# Substitutions in a minibinder against D-alanine–poly(phosphoribitol) ligase subunit 2

The target was bacterial D-alanine–poly(phosphoribitol) ligase subunit 2.

Target sequence: MKKMIVSILSEIRPEFDFDKETNFISGGFLDSFDLVSLVTSLDEQFGISIDGTDILPENFESIEAIENLLKKNGIQ

Starting binder: SNIPKMVELLAEIWEAALNEVGDLRSLMEELADEADSVSDLEEAMLEAIDEGLISPNNAMLNTFVIKEEYGDTKFDVEELDELWDKLEEKANQ

Predicted starting complex, target first:
Amino acid sequence: MKKMIVSILSEIRPEFDFDKETNFISGGFLDSFDLVSLVTSLDEQFGISIDGTDILPENFESIEAIENLLKKNGIQ
Amino acid sequence: SNIPKMVELLAEIWEAALNEVGDLRSLMEELADEADSVSDLEEAMLEAIDEGLISPNNAMLNTFVIKEEYGDTKFDVEELDELWDKLEEKANQ
């Protein structure tokens, strides 16, 4: 799970190392367009459909937050 | 506004998001420029969903970005929130 998330983030923003960051959105590492790419890639890579009501900055601020969102969608 | 062109742009936005290329901003700007109103945006999104080109959740995501980028300048935020609610209802069908 983490390896695929990091791979997706590196495709979107190869200039940053997301492994230890906890402020992806609030810290300016990802903008709103990057979030579109992230959600679309997660849906395709994991075969899920993230609920639009879960499109909140707090769900995408860290690897752990994204992992929790994926677990909510039945991935482990 | 040109609804067929907007439908094509919505499909292209999905493809650009999957390929993680820098065209996404340009396509979103073109979509926003093509739409004369939130009502036009809704019509194009519903048509694209009915044609199977995008999903209701993808349309909600695009509506979120449009609200974040254009909601105070080009589009009425309350109308975008109403569109969001309609798309959420469609996603639950």

All structures and binding outcomes here were computed rather than measured.

## Step 1: Leu18→Ile

The binder's Leu18, in helix 1, lay against target Thr40 and Glu44. Here the substitution kept predicted binding steady. Ile18 retained only Thr40, suggesting that the Glu44 contact mattered little. The starting design remained the template, the best design so far and the base for the next step.

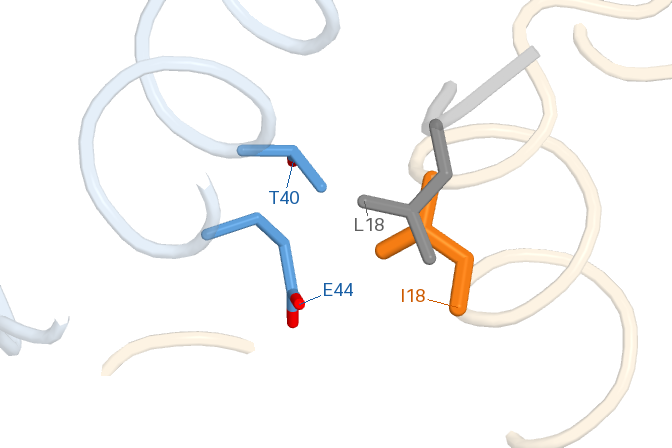
Leu18→Ile beside target Thr40 and Glu44, with the old side chain gray, the new one orange and target residues blue. The close-ups each come from a single predicted structure, whose polar contacts are dashed; the discussion ignores those that don't recur across predictions.

## Step 2: Leu24→Ile + Val65→Asn

Leu24 (helix 2) and Val65 (helix 4) both touched target Phe33 and Val36, and Val65 also reached target Ser32. The pair was flagged as possibly neutral for predicted affinity, so the template stayed. Ile24 only grazed target Val36 and Ser37, while Asn65 kept Phe33 and hydrogen-bonded to Ser32. That bond and new contacts elsewhere may have offset the lost hydrophobic packing.

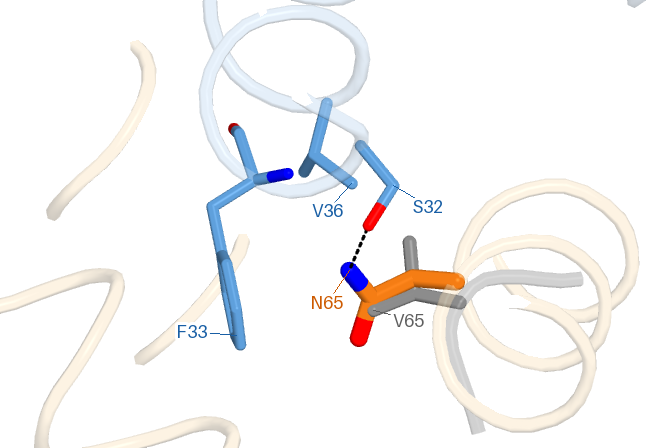
Val65→Asn with target Ser32, Phe33 and Val36.

## Step 3: Arg25→Trp

Arg25, in helix 2, rested against target Phe33. Given this substitution, the model expected diminished binding, and it was dropped. The variant could not be placed reliably on the target, so contacts could not explain the loss.

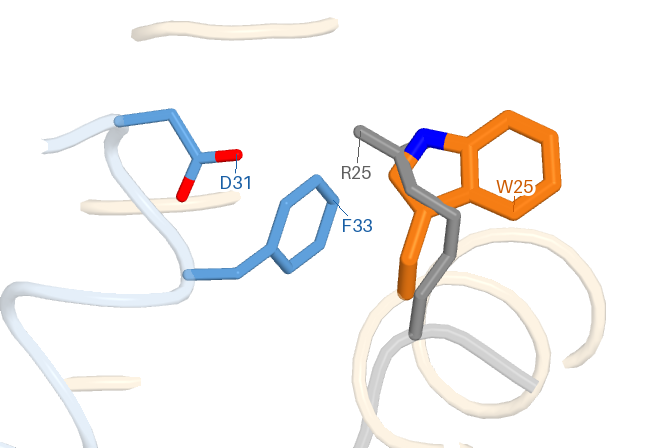
Arg25→Trp near target Asp31 and Phe33.

## Step 4: Leu18→His + Trp84→His

Leu18 contacted target Thr40 and Glu44, and Trp84, in helix 5, covered target Gly52. Relative to the template, the pair seemed to leave modelled complex formation unaffected and was not kept. His18 held on to Thr40, and His84 brushed target Gly52 and Thr53. Extra packing by binder Met60 and Phe64 may have compensated for the thinner contacts.

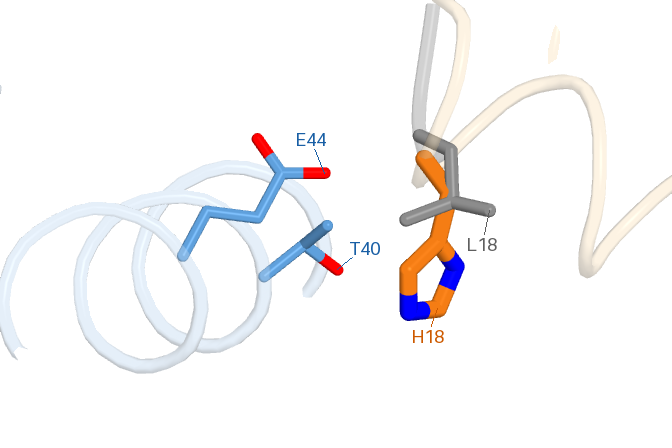
Leu18→His near target Thr40 and Glu44, with the old binder overlaid on the new pose.

## Step 5: Leu24→Val

Leu24 sat against the hydrophobic target residues Phe33 and Val36. Here valine raised predicted binding greatly, and the variant became the template.

Val24 kept both partners. Elsewhere, the backbone of binder Ala17 gained a hydrogen bond to target Ser41, and binder Phe64 reached target Ile55, although binder Trp84 left target Gly52. The shorter side chain probably let the neighboring helices settle more snugly.

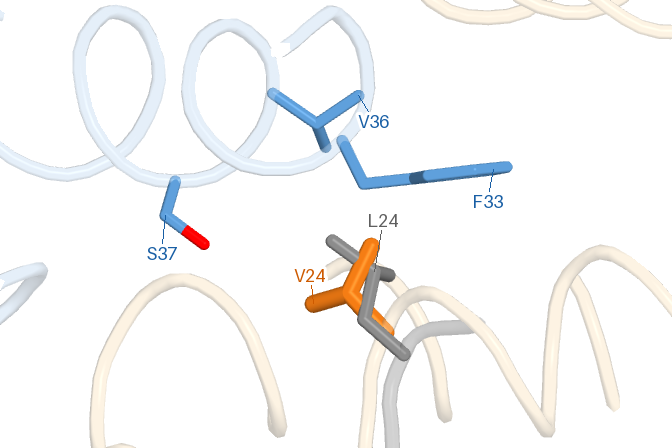
Leu24→Val with target Phe33, Val36 and Ser37.

## Step 6: Glu20→Gln + Ser55→Gln

Both positions were in binder loops: Glu20 touched the like-charged target Glu11, and Ser55 skimmed target Ser49. The prediction flagged a possible affinity loss, and the template stayed.

Gln20 kept the Glu11 contact without the repulsion and hydrogen-bonded to target Ser41, while Gln55 had no lasting partner. However, binder Ala17 lost its own bond to Ser41, and binder Val24 left target Phe33. Those losses may have outweighed the charge relief.

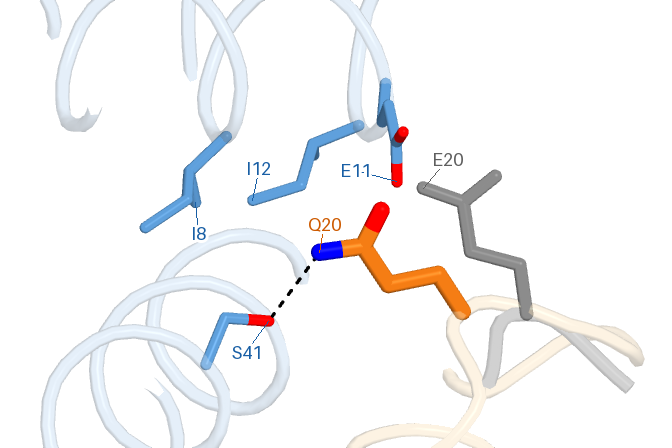
Glu20→Gln among target Ile8, Glu11, Ile12 and Ser41.

## Step 7: Asn57→Asp + Glu69→Gly

In helix 4, Asn57 touched target Asp51 and hydrogen-bonded to target Ser49 and the Gly52 backbone. Binder Glu69 hydrogen-bonded to target Ser32 and leaned on Phe33. Given this pair, the model expected sharply diminished binding, and it was discarded.

Asp57 lost the Ser49 bond and put a negative charge beside Asp51, while Gly69 lost the Ser32 bond. Either could have hurt, as could glycine's tendency to loosen a helix.

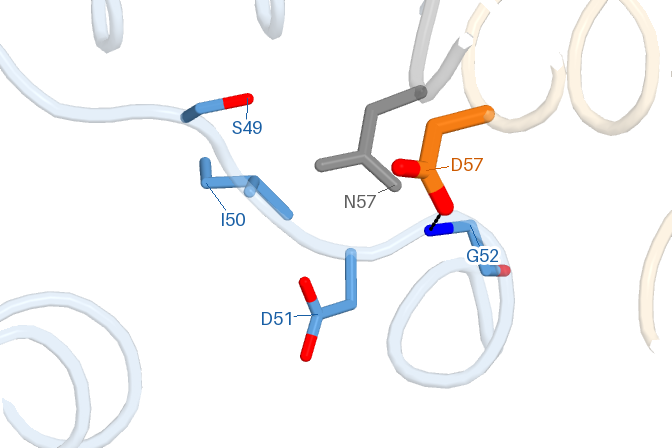
Asn57→Asp with target Ser49, Ile50, Asp51 and Gly52.

## Step 8: Trp14→Arg

Trp14, in helix 1, lay against target Thr40. Relative to the template, arginine seemed to make no difference to predicted complex formation, so the template was unchanged. Arg14 formed a salt bridge with target Glu44 instead, apparently an even trade for the packing.

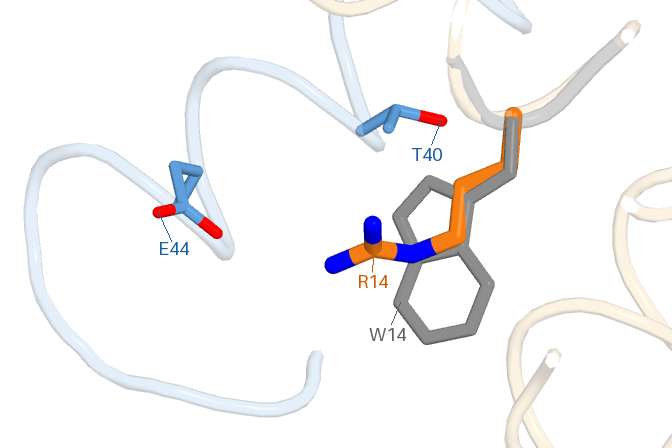
Trp14→Arg beside target Thr40 and Glu44.

## Step 9: Ala17→Ile + Glu68→Lys

Ala17, in helix 1, nestled among target Val36, Ser37 and Thr40, its backbone bonded to Ser41. Binder Glu68, in helix 4, grazed target Ser32. Here the pair lowered predicted binding and was dropped.

The binder adopted a different pose. Ile17 met target Pro57, while Lys68 formed a salt bridge with target Asp43 and hydrogen bonds to Ser49 and the Ile50 backbone. Isoleucine may not have fitted alanine's niche, though lysine could also have driven the move.

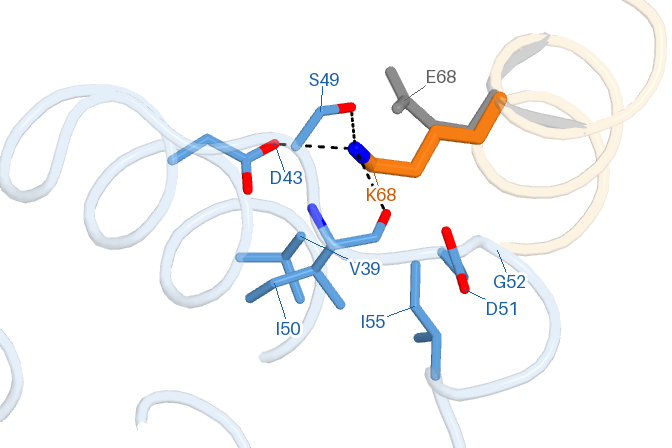
Glu68→Lys near target Asp43, Ser49, Ile50, Gly52 and Ile55, with the old binder overlaid on the new pose.

## Step 10: Val21→Pro + Trp84→Phe

Val21, at the start of helix 2, had no consistent partner, and Trp84 now touched target Thr53. The prediction flagged a possible large affinity gain, and both substitutions entered the template.

Pro21 reached target Ile12, and Phe84 covered both Gly52 and Thr53 of the target. Proline often suits a helix's first turn, and a smaller ring may have lain better over the glycine. Their separate contributions were not resolved.

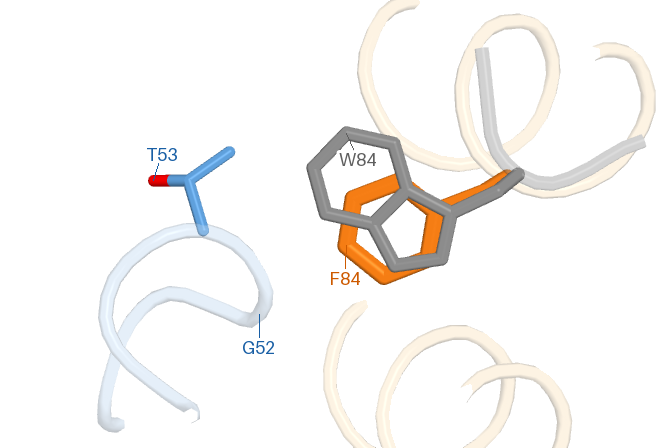
Trp84→Phe with target Gly52 and Thr53.

## Step 11: Asn57→Tyr + Glu69→Ile

Asn57 hydrogen-bonded to target Ser49 and Gly52, and Glu69 to target Ser32. Given these replacements, the model expected much weaker binding, so the template stayed. Both new side chains still touched the target, but those hydrogen bonds vanished, along with some packing elsewhere. Bulk was apparently a poor replacement for polar anchoring.

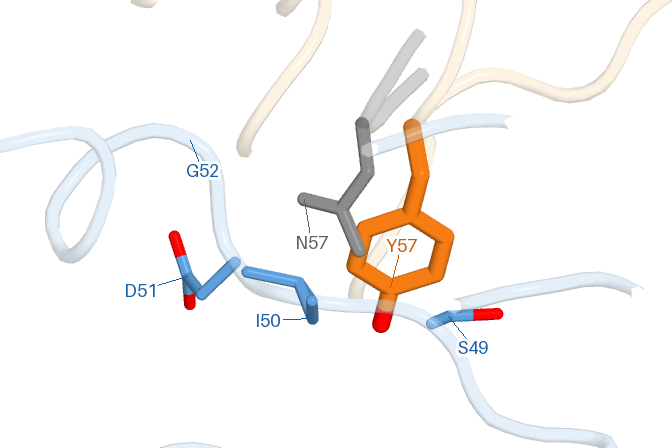
Asn57→Tyr with target Ser49, Ile50, Asp51 and Gly52.

## Step 12: Leu61→Phe + Phe84→Leu

Leu61, in helix 4, sat among target Val36, Val39 and Ile55, while Phe84 covered target Gly52 and Thr53. Relative to the template, the pair seemed to strongly disfavor modelled complex formation and was set aside. Phe61 lost Val36, and Leu84 made no stable contact. Both were still hydrophobic, so shape was the likelier problem.

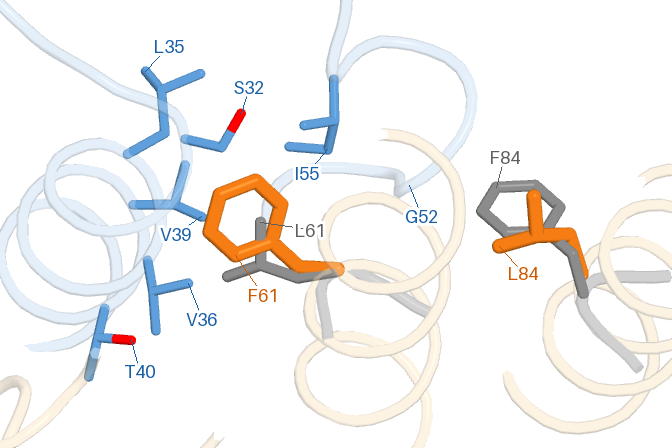
Leu61→Phe + Phe84→Leu with target residues including Val36, Val39, Gly52 and Ile55.

## Step 13: Glu69→Ala + Phe84→Asn

Glu69 engaged target Ser32 and Phe33, and Phe84 lay over target Gly52 and Thr53. Here the pair lowered predicted binding steeply and was not kept. Ala69 retained Phe33 but lost the Ser32 hydrogen bond, and Asn84 had no regular partner. Binder Pro21 also left target Ile12, so the damage was probably spread across the interface.

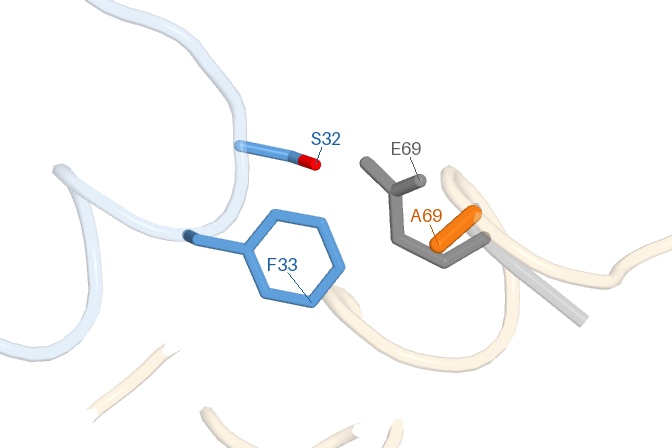
Glu69→Ala beside target Ser32 and Phe33.

## Step 14: Val24→Arg + Leu61→Ile

Val24 touched target Phe33 and Val36, and Leu61 touched target Val36, Val39 and Ile55. The prediction flagged a possible large affinity loss, and the template stayed. No trustworthy pose emerged to show why. A long, charged arginine would plausibly fit this hydrophobic patch badly, but isoleucine's branching could also have contributed.

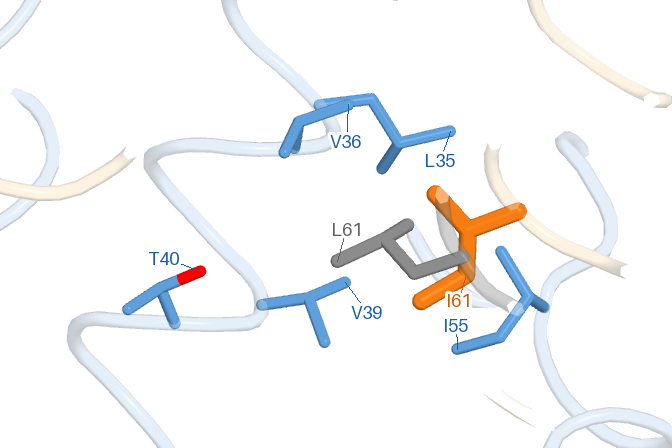
Leu61→Ile among target Leu35, Val36, Val39, Thr40 and Ile55.

## Step 15: Leu61→Phe + Glu68→Trp

Leu61 contacted target Val36, Val39 and Ile55, whereas Glu68 hardly reached target Ser32. Given the two aromatics, the model expected greatly diminished binding, and they were dropped.

Phe61 kept leucine's partners and added target Leu35, and Trp68 met target Ile25 and Ser32. Yet binder Asn57 lost its bond to target Ser49, and binder Ala17 and Pro21 lost target Ser37 and Ile12, respectively. The added bulk may have pried other parts of the interface apart.

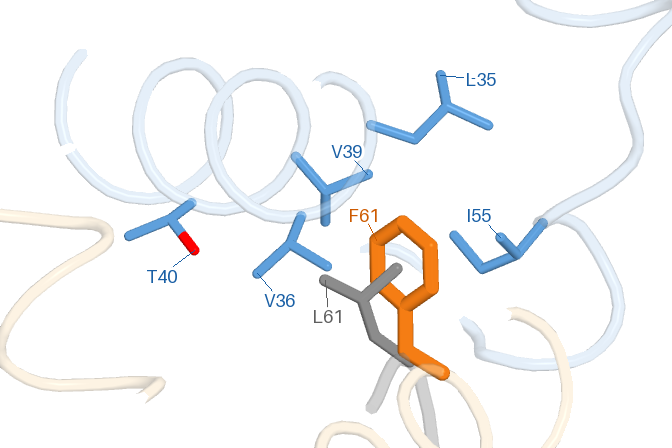
Leu61→Phe among target Leu35, Val36, Val39, Thr40 and Ile55.

## Step 16: Trp14→Arg + Asn62→Leu

Trp14 rested on target Thr40, and Asn62, in helix 4, just brushed target Val36. Relative to the template, the pair seemed to favor predicted complex formation, and both were kept.

Arg14 again formed a salt bridge with target Glu44, and Leu62 settled against Val36. Arginine alone had been neutral on an earlier template, which pointed toward the new hydrophobic contact, although Asn62→Leu was never tried alone.

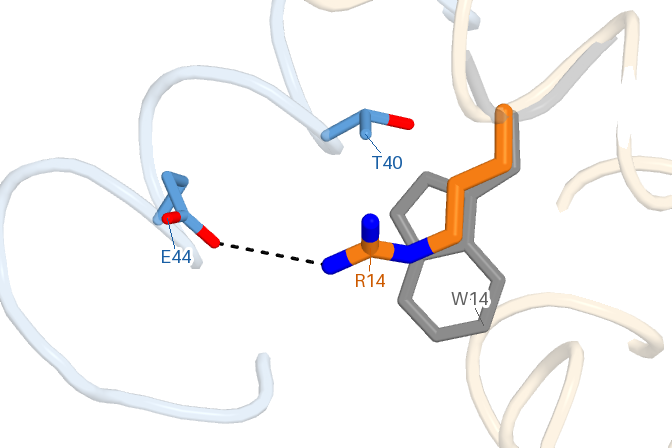
Trp14→Arg with target Thr40 and Glu44.

## What the predictions favored

The best design carried Trp14→Arg + Val21→Pro + Leu24→Val + Asn62→Leu + Trp84→Phe. It ranked far above the start in predicted binding, with a confidently modelled interface.

Final binder: SNIPKMVELLAEIREAALNEPGDVRSLMEELADEADSVSDLEEAMLEAIDEGLISPNNAMLLTFVIKEEYGDTKFDVEELDELFDKLEEKANQ

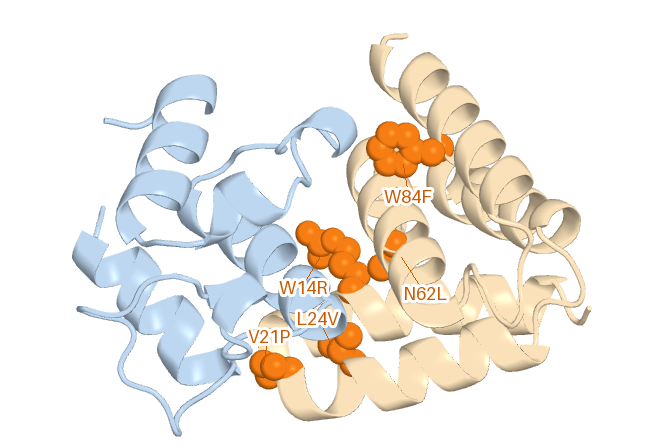
The final complex, with the target pale blue, the binder pale orange and side chains that differ from the start as orange spheres.

The predictions favored modestly sized aliphatic side chains around target Val36: binder Ala17, Val24, Leu61 and Leu62. Toward the edges, they favored binder Pro21 against target Ile12, together with Phe84 over target Gly52 and Thr53. The likely polar anchors were binder Asn57, a neutral hydrogen-bond partner for target Ser49 and Gly52, and binder Glu69, bonded to target Ser32. Binder positions 14, 18 and 65 were more forgiving.

The predictions argued against tryptophan at binder position 25. With less certainty, because these came in pairs, they also argued against extra bulk at 17 or 61, arginine at 24, a negative charge facing target Asp51, losing the ring at 84, and giving up the hydrogen bonds at 57 and 69.